The starting design is an antibody Fv that sits against a loop and neighbouring helix of its target, the flavodoxin-like domain of the sulfite reductase [NADPH] flavoprotein alpha-component from Thiocapsa roseopersicina. All structures and binding outcomes here are computational estimates, and none has been measured.

Target sequence: ITILFGSQTGNAKAVAEQLGARASEQGMDARVISMGDFNPRKLSKEQWVLIVVSTHGEGEPPENAYALHAFIQDQGAGRLEQLPFAVLGLGDSSYEHFCRTAVDFDRRLAELGAQRILPLQCCALDYRSDTERWSSDAL

Starting design: VH: QVQLVQSGAEVKKPGASVKVSCKAFGYTFTHDNMHWVRQAPGQGLEWVGWIPTLVGITNYAQKFQGRVTMTRDTSISTAYMELSRLRSDDTAVYYCARANNVIYGNDIWGQGTMVTVSS VL: DIQMTQSPSSVSASVGDRVTIACRASESVIDYLNWYQQRPGKAPQLLIYAASNLHSGVPSRFSGSGSGTDFTLTINSLQPEDFATYYCQQRLQLPFTFGGGTKLEIK

Co-folded model of the target and the binder:
Amino acid sequence: ITILFGSQTGNAKAVAEQLGARASEQGMDARVISMGDFNPRKLSKEQWVLIVVSTHGEGEPPENAYALHAFIQDQGAGRLEQLPFAVLGLGDSSYEHFCRTAVDFDRRLAELGAQRILPLQCCALDYRSDTERWSSDAL
Amino acid sequence: QVQLVQSGAEVKKPGASVKVSCKAFGYTFTHDNMHWVRQAPGQGLEWVGWIPTLVGITNYAQKFQGRVTMTRDTSISTAYMELSRLRSDDTAVYYCARANNVIYGNDIWGQGTMVTVSS
Amino acid sequence: DIQMTQSPSSVSASVGDRVTIACRASESVIDYLNWYQQRPGKAPQLLIYAASNLHSGVPSRFSGSGSGTDFTLTINSLQPEDFATYYCQQRLQLPFTFGGGTKLEIK
């Protein structure tokens, strides 16, 4: 399992790290990687991908997600046939597009052939119970 | 032809179990997830649950938790729904429906399986 | 659970009329909303996905609009074959709840 996080303020990173620790406790081979440290071209080589990403401001991806977000939006992005994935979005629900980055990942990964194994989960400021349920279902 | 073919109608007594099968044709079974939806006579649609066919991680509506089990056999492209401890208000048509992964909608439905629960 | 409320529960209209059907979610579903048509005795058929996108083969007289909590299905120039029950369904959050349905009767 590869957990990719995009985080501006550290909330998405913290959730991703907790998920990775939980996966390792269950005996899974889990990798928690910042999107900024991940080579987008290797996405097609993954066996199982979990995306934990926040939305910054009025719908912008966090800085460390910019390259991966742009890569999957590009017409030249490769196919991801039958790659299992799930997306968890974090944001401040006072903004209209607070989950925009997560929606972009959820839809574009499916368009590239990846298989959604959970629905997109959008979490606001009070996110602890939402993320716990999603994390349990993702594992 | 993309299609879903379900097992035939069942008549059961209260307390029994029923297992409905849904065989997929014309598409790669593990590309799209399977949903189960029921409809009591004269009533609306009710989502029962789903199974991502690639990985088999299920989720069910709360009212069916503990009574429903959804499985699949990828070697024969078949999904199953088993409902236990049947009662008369479980009488319904049970549909399997493919969730097309790209459009995220149930674009192909089985013909439905009538399950009648009567004493 | 996200509750989906459809209105009206039934409507009678004449061929050629424009009909609108409303669907309201108890909390935002963004645009993760589908519409289905069910003719009597038949399985449902997908009409609209992601609030406004027509599924392949659906006539252009059907359209969907809305986002967040308030959604509308519109049928322009109603045809006799549009006699059916229409359901909305949210796809954002498990369980994927349906609306109660709107029965469309042709006068």
């Amino acid at each position: 399992i590869t957990i990719l996080f995009g985080s501006q303020t550290g909330n998405a990173k913290a959730v991703a790290e907790q998920l990775g620790a939980r996966a390792s406790e269950q005996g899974m081979d889990a990798r928690v990687i910042s999107m900024g440290d991940f080579n987008p071209r290797k996405l097609s080589k993954e066996q199982w991908v979990l995306i934990v990403v926040s939305t910054h401001g009025e719908g912008e991806p966090p800085e460390n997600a910019y390259a991966l977000h742009a890569f999957i939006q590009d017409q030249g992005a490769g196919r991801l046939e039958q790659l299992p994935f799930a997306v968890l979005g974090l944001g401040d629900s006072s903004y209209e597009h607070f989950c925009r980055t997560a929606v972009d990942f959820d839809r574009r990964l499916a368009e590239l052939g990846a298989q959604r194994i959970l629905p997109l989960q959008c979490c606001a400021l009070d996110y602890r119970s939402d993320t716990e349920r999603w994390s349990s279902d993702a594992l | 032809q993309v299609q879903l073919v379900q097992s035939g109608a069942e008549v059961k007594k209260p307390g029994a179990s029923v297992k409905v099968s849904c065989k997929a044709f014309g598409y790669t079974f593990t590309h799209d997830n399977m949903h189960w939806v029921r409809q009591a006579p004269g009533q609306g649609l009710e989502w029962v649950g789903w199974i991502p066919t690639l990985v088999g991680i299920t989720n069910y509506a709360q009212k069916f938790q503990g009574r429903v089990t959804m499985t699949r056999d990828t070697s024969i492209s078949t999904a199953y729904m088993e409902l236990s401890r049947l009662r008369s208000d479980d009488t319904a048509v049970y549909y399997c429906a493919r969730a097309n992964n790209v459009i995220y909608g149930n674009d192909i439905w089985g013909q439905g399986t009538m399950v009648t629960v009567s004493s | 659970d996200i509750q989906m409320t459809q209105s009206p529960s039934s409507v009678s209209a004449s061929v050629g009329d424009r009909v609108t059907i409303a669907c309201r979610a108890s909390e935002s579903v963004i645009d993760y909303l589908n519409w289905y048509q069910q003719r009597p005795g038949k399985a449902p058929q997908l009409l609209i996905y992601a609030a406004s996108n027509l599924h392949s083969g659906v006539p252009s007289r059907f359209s969907g609009s809305g986002s967040g909590t308030d959604f509308t299905l519109t049928i322009n120039s109603l045809q006799p074959e549009d006699f059916a029950t229409y359901y909305c369904q949210q796809r954002l959050q498990l369980p994927f709840t349906f609306g109660g349905g709107t029965k469309l009767e042709i006068k």

Binder residues are marked HC (heavy chain) or LC (light chain) and numbered sequentially along each chain, not by an antibody convention. The target stretch from Q115 to L120 runs through the centre of the interface. CDR-H1 and CDR-H3 hydrogen-bond to its polar end, while HC W50 in CDR-H2 covers target I117, L118 and P119. On the helix, LC D31 pairs with target R107, and LC Y32 hydrogen-bonds to target D106. Each round mutates the baseline, the best design so far.

## Round 1: HC 104 and 106

HC Y104→F + HC N106→D, both in CDR-H3, leave predicted affinity about the same, so the starting design remains the baseline. The phenylalanine still rests against target R116 and also reaches P119, which suggests that the tyrosine hydroxyl is dispensable. Neither residue at HC 106 makes a lasting target contact. Elsewhere, new contacts with target A110 and C122 accompany a lost hydrogen bond to Q82.

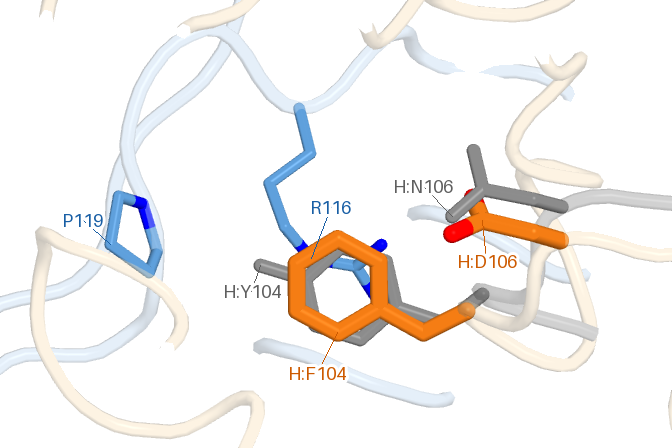
HC Y104→F + HC N106→D near target R116 and P119, with old side chains in gray, new ones in orange and target residues in blue. These views use one predicted model apiece and draw its polar contacts as dashes; the description keeps to bonds found in a majority of the models.

## Round 2: HC 101 and 102

The CDR-H3 pair HC N101→E + HC V102→A is predicted to bind better and becomes the baseline. HC N101 hydrogen-bonds to the backbone of target A114 and R116, whereas the glutamate forms a salt bridge with the R116 side chain. The alanine gives up valine's packing against target E111 and only grazes the helix. HC H31 also gains a hydrogen bond to target E81, while LC L92 loosens from target L120. Charge pairing is a plausible source of the gain, although neither mutation is tested alone.

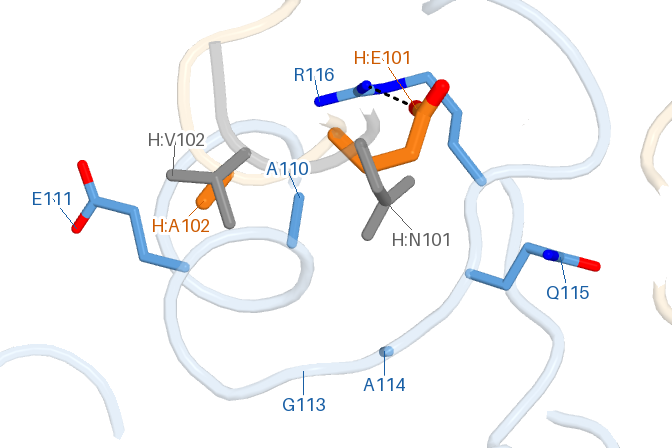
HC N101→E + HC V102→A beside target A110, E111 and G113 to R116.

## Round 3: HC 31

With HC H31→S in CDR-H1, the design ranks slightly higher, and the serine is carried forward. Histidine's hydrogen bond to target E81 disappears, and the smaller side chain merely brushes Q82 and Q115. These contacts do not explain the improvement.

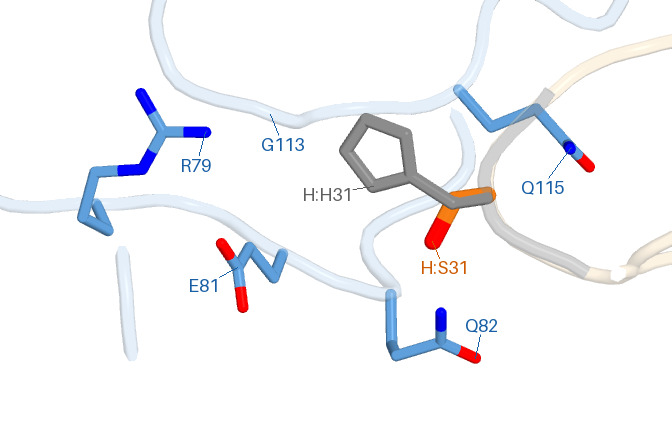
HC H31→S among target R79, E81, Q82, G113 and Q115.

## Round 4: HC 104

HC Y104→Q decreases predicted affinity and is dropped. Glutamine lies against target R116 as tyrosine does, and HC E101 even gains a backbone hydrogen bond to that residue. Since phenylalanine is tolerated in round 1, the likely loss is the aromatic ring, whose broad face suits an arginine better than a flexible amide side chain does.

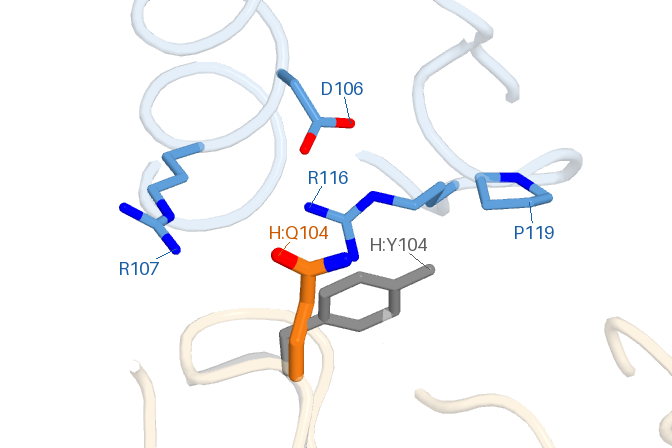
HC Y104→Q with target D106, R107, R116 and P119.

## Round 5: HC 31

HC S31→N ranks about level with the baseline, so serine stays. The amide turns a glancing contact with target Q82 into a hydrogen bond, and the HC E101 backbone bonds to target R116. Histidine and asparagine both hydrogen-bond from this position without beating serine, perhaps because such bonds do little more than replace those to water.

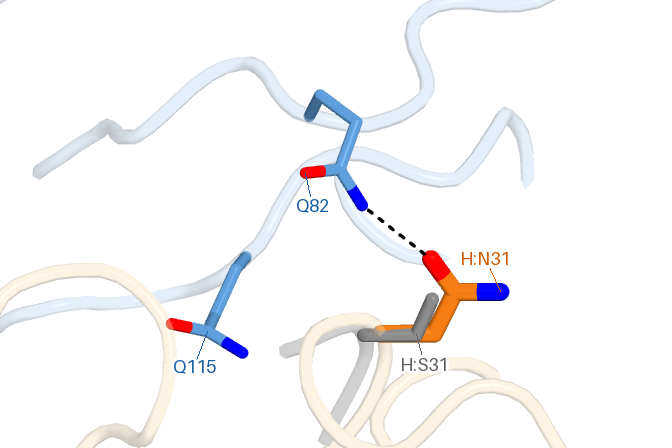
HC S31→N next to target Q82 and Q115.

## Round 6: LC 31 and 92

LC D31→W + LC L92→I slightly underperforms in silico and is not kept. In CDR-L1, tryptophan trades the salt bridge with target R107 for packing against V103 and R107, and LC Y32 loses its own packing on those residues. In CDR-L3, isoleucine only skims target P119 and L120, much like leucine. The bulky ring may be displacing a useful neighbour while sacrificing a charge pair, but the two mutations cannot be separated.

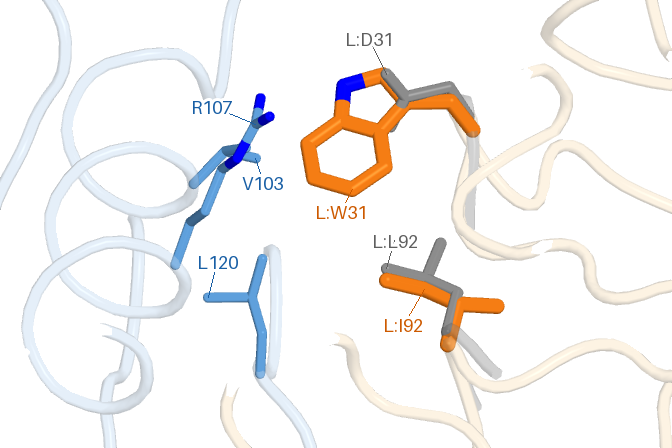
LC D31→W + LC L92→I with target V103, R107 and L120.

## Round 7: LC 32

LC Y32→A is predicted to bind far worse, and the baseline stands. This CDR-L1 tyrosine spans target V103, R107 and L120 while hydrogen-bonding to D106. The alanine variant cannot be placed reliably on the target, so its contacts are unknown. The tyrosine appears to be an anchor across helix and loop, a job for which a methyl group has neither the reach nor the polarity.

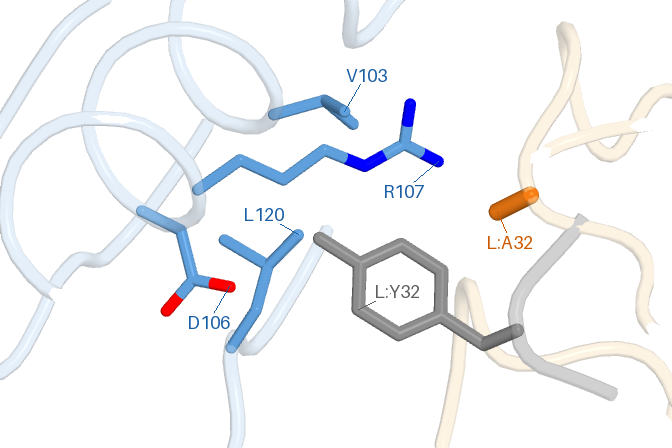
LC Y32→A with target V103, D106, R107 and L120.

## Round 8: HC 57

Predicted affinity decreases sharply with HC I57→E in CDR-H2, and the mutation is discarded. Isoleucine leans on target W48, whereas the glutamate variant yields no trustworthy binding geometry. A negative charge may be unwelcome on this part of the surface, though the uncertain structure cannot show why.

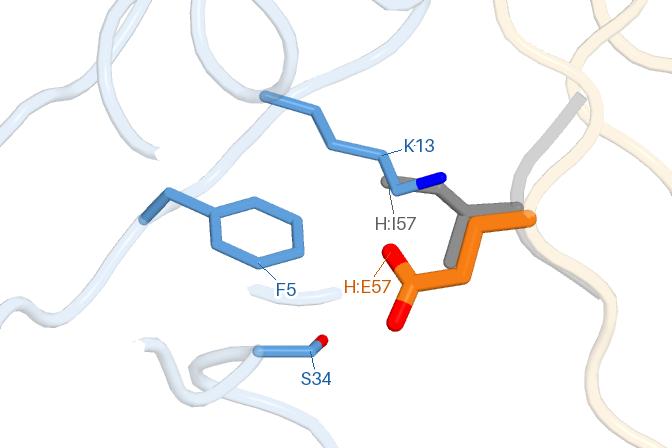
HC I57→E, with the old binder laid onto the new pose and target F5, K13 and S34 drawn.

## Round 9: HC 57

HC I57→K outperforms the baseline in silico and replaces it. Lysine leaves target W48 and settles against D137, while HC E101 adds packing on target Q115 and a backbone hydrogen bond to R116. The W48 contact of isoleucine thus seems expendable. Although no salt bridge is modelled here, a nearby aspartate could account both for the preference for lysine and for the poor showing of glutamate.

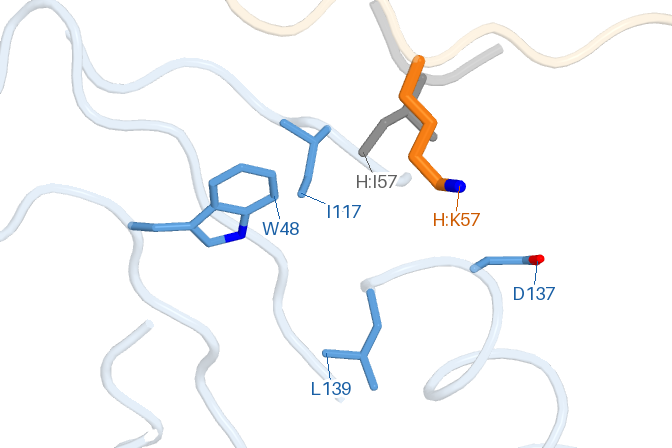
HC I57→K among target W48, I117, D137 and L139.

## Round 10: HC 33 and 99

HC N33→S + HC A99→N ranks slightly higher, and both mutations join the baseline. In CDR-H1, serine surrenders asparagine's hydrogen bonds to target Q115 and the R116 backbone, keeping only a faint contact with Q115. HC 99, in CDR-H3, has no persistent target contact before or after. HC K57 gains a hydrogen bond to the backbone of target D137, and HC L54 stops packing against target Q115. A small adjustment of the loops may be responsible, but the contacts at the mutated sites offer no explanation.

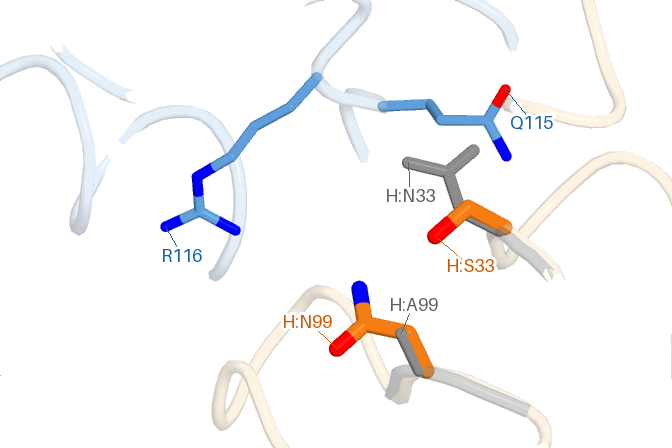
HC N33→S + HC A99→N near target Q115 and R116.

## Round 11: HC 32

Predicted affinity is essentially unchanged by HC D32→L, which is not adopted. Aspartate and leucine alike sit at the fringe of target Q115. HC S31 picks up a hydrogen bond to target Q82, while HC K57 loses its packing against target D137. Indifference to such different chemistry suggests that this CDR-H1 side chain contributes little to recognition.

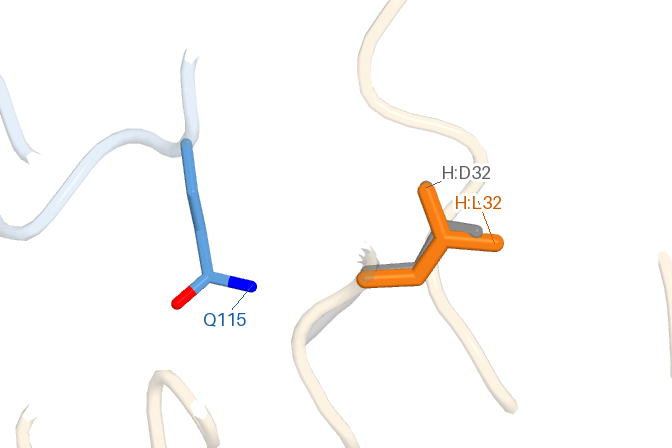
HC D32→L beside target Q115.

## Round 12: HC 59 and LC 32

The combination HC N59→Y + LC Y32→W is predicted to bind worse and is set aside. In CDR-H2, tyrosine turns marginal contacts into packing on target I117 and L118 and a hydrogen bond to the I117 backbone. LC W32 retains target R107 and L120 but loses V103 and the hydrogen bond to D106. HC P52, T53 and K57 also lose contacts, while HC S31 and L54 gain some. Together with round 7, this hints that LC 32 needs tyrosine's shape and hydroxyl, although HC Y59 could equally be disturbing its own loop.

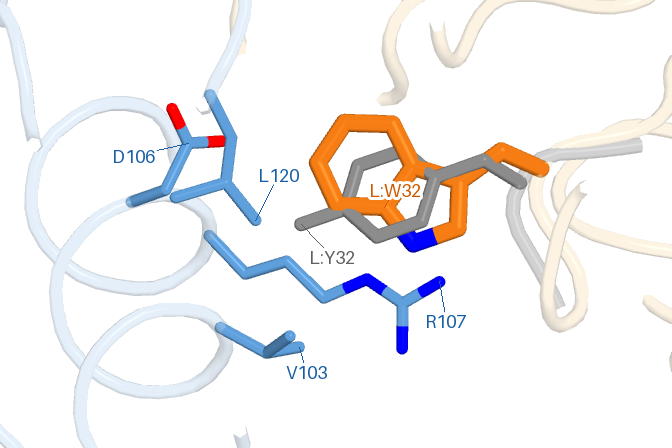
LC Y32→W against target V103, D106, R107 and L120.

## Round 13: HC 57 and 102

HC K57→A + HC A102→E ranks lower, leaving the baseline in place. HC A57 loses lysine's packing and hydrogen bond with target D137. HC E102, reaching further than alanine, forms a salt bridge with target R79 but also lies against the like-charged E111. Either the missing lysine or that repulsion could outweigh the new charge pair.

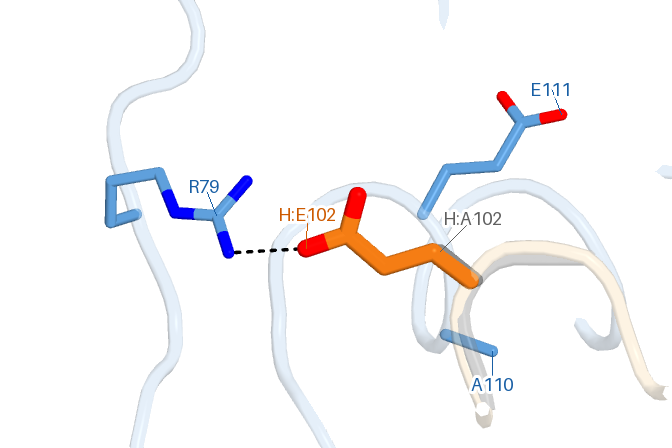
HC A102→E with target R79, A110 and E111.

## Round 14: HC 52 and 102

HC P52→I + HC A102→H underperforms in silico, and neither mutation is retained. Isoleucine keeps proline's contact with target I117 and adds Q115, while histidine packs against target E111 and hydrogen-bonds to its backbone. Despite further gains nearby, HC T30 and T53 lose their backbone hydrogen bonds to target Q115, and HC W50 lifts off target I117. Proline may hold CDR-H2 in a shape that supports these contacts, though the histidine may share the blame.

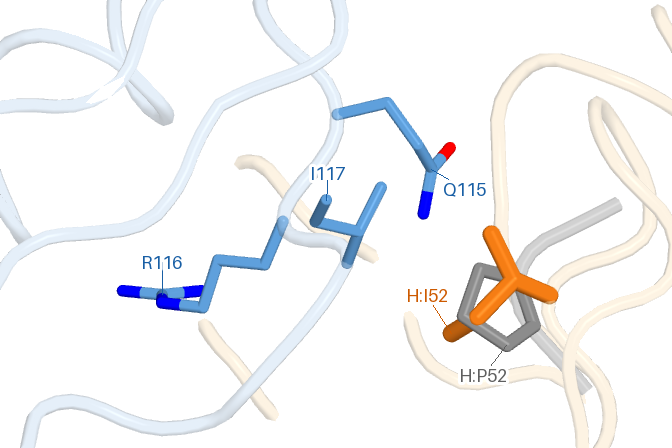
HC P52→I beside target Q115, R116 and I117.

## The resulting design

The best design overall is the one from round 10: VH: QVQLVQSGAEVKKPGASVKVSCKAFGYTFTSDSMHWVRQAPGQGLEWVGWIPTLVGKTNYAQKFQGRVTMTRDTSISTAYMELSRLRSDDTAVYYCARNNEAIYGNDIWGQGTMVTVSS VL: DIQMTQSPSSVSASVGDRVTIACRASESVIDYLNWYQQRPGKAPQLLIYAASNLHSGVPSRFSGSGSGTDFTLTINSLQPEDFATYYCQQRLQLPFTFGGGTKLEIK

It carries HC H31→S + HC N33→S + HC I57→K + HC A99→N + HC N101→E + HC V102→A, with the light chain unchanged. It ranks far higher than the starting design, and its interface is predicted with confidence.

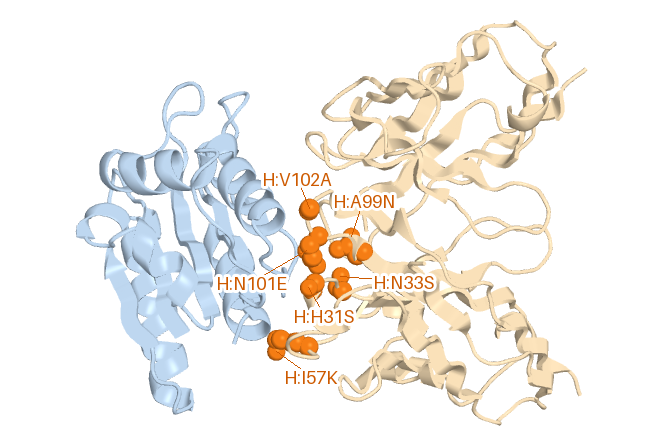
The whole final complex, with the target in pale blue, the binder in pale orange and the side chains that differ from the start as orange spheres.

## What this target wants

The predictions favor a binder that follows the changing chemistry of the target from Q115 to L120. Target Q115 takes backbone hydrogen bonds from HC T30, T53 and L54. Target R116 is best served by an acid at HC 101 and an aromatic ring at HC 104. The nonpolar surface of target P84 and I117 to P119 is covered by HC W50, P52, L54 and V55 with LC L94 and F96, although most of these are never varied.

On the flanks, the predictions favor tyrosine at LC 32, aspartate at LC 31 opposite target R107, and lysine at HC 57 beside target D137. Small side chains suffice at HC 31, 33 and 102.

The clearest things to avoid are an acid at HC 57 and removal of the ring at LC 32 or HC 104. Paired mutations also caution, less directly, against extra bulk at HC 52, 59 and 102 or LC 31 and 32. In these models, new contacts from larger side chains often fail to repay the loss of established ones.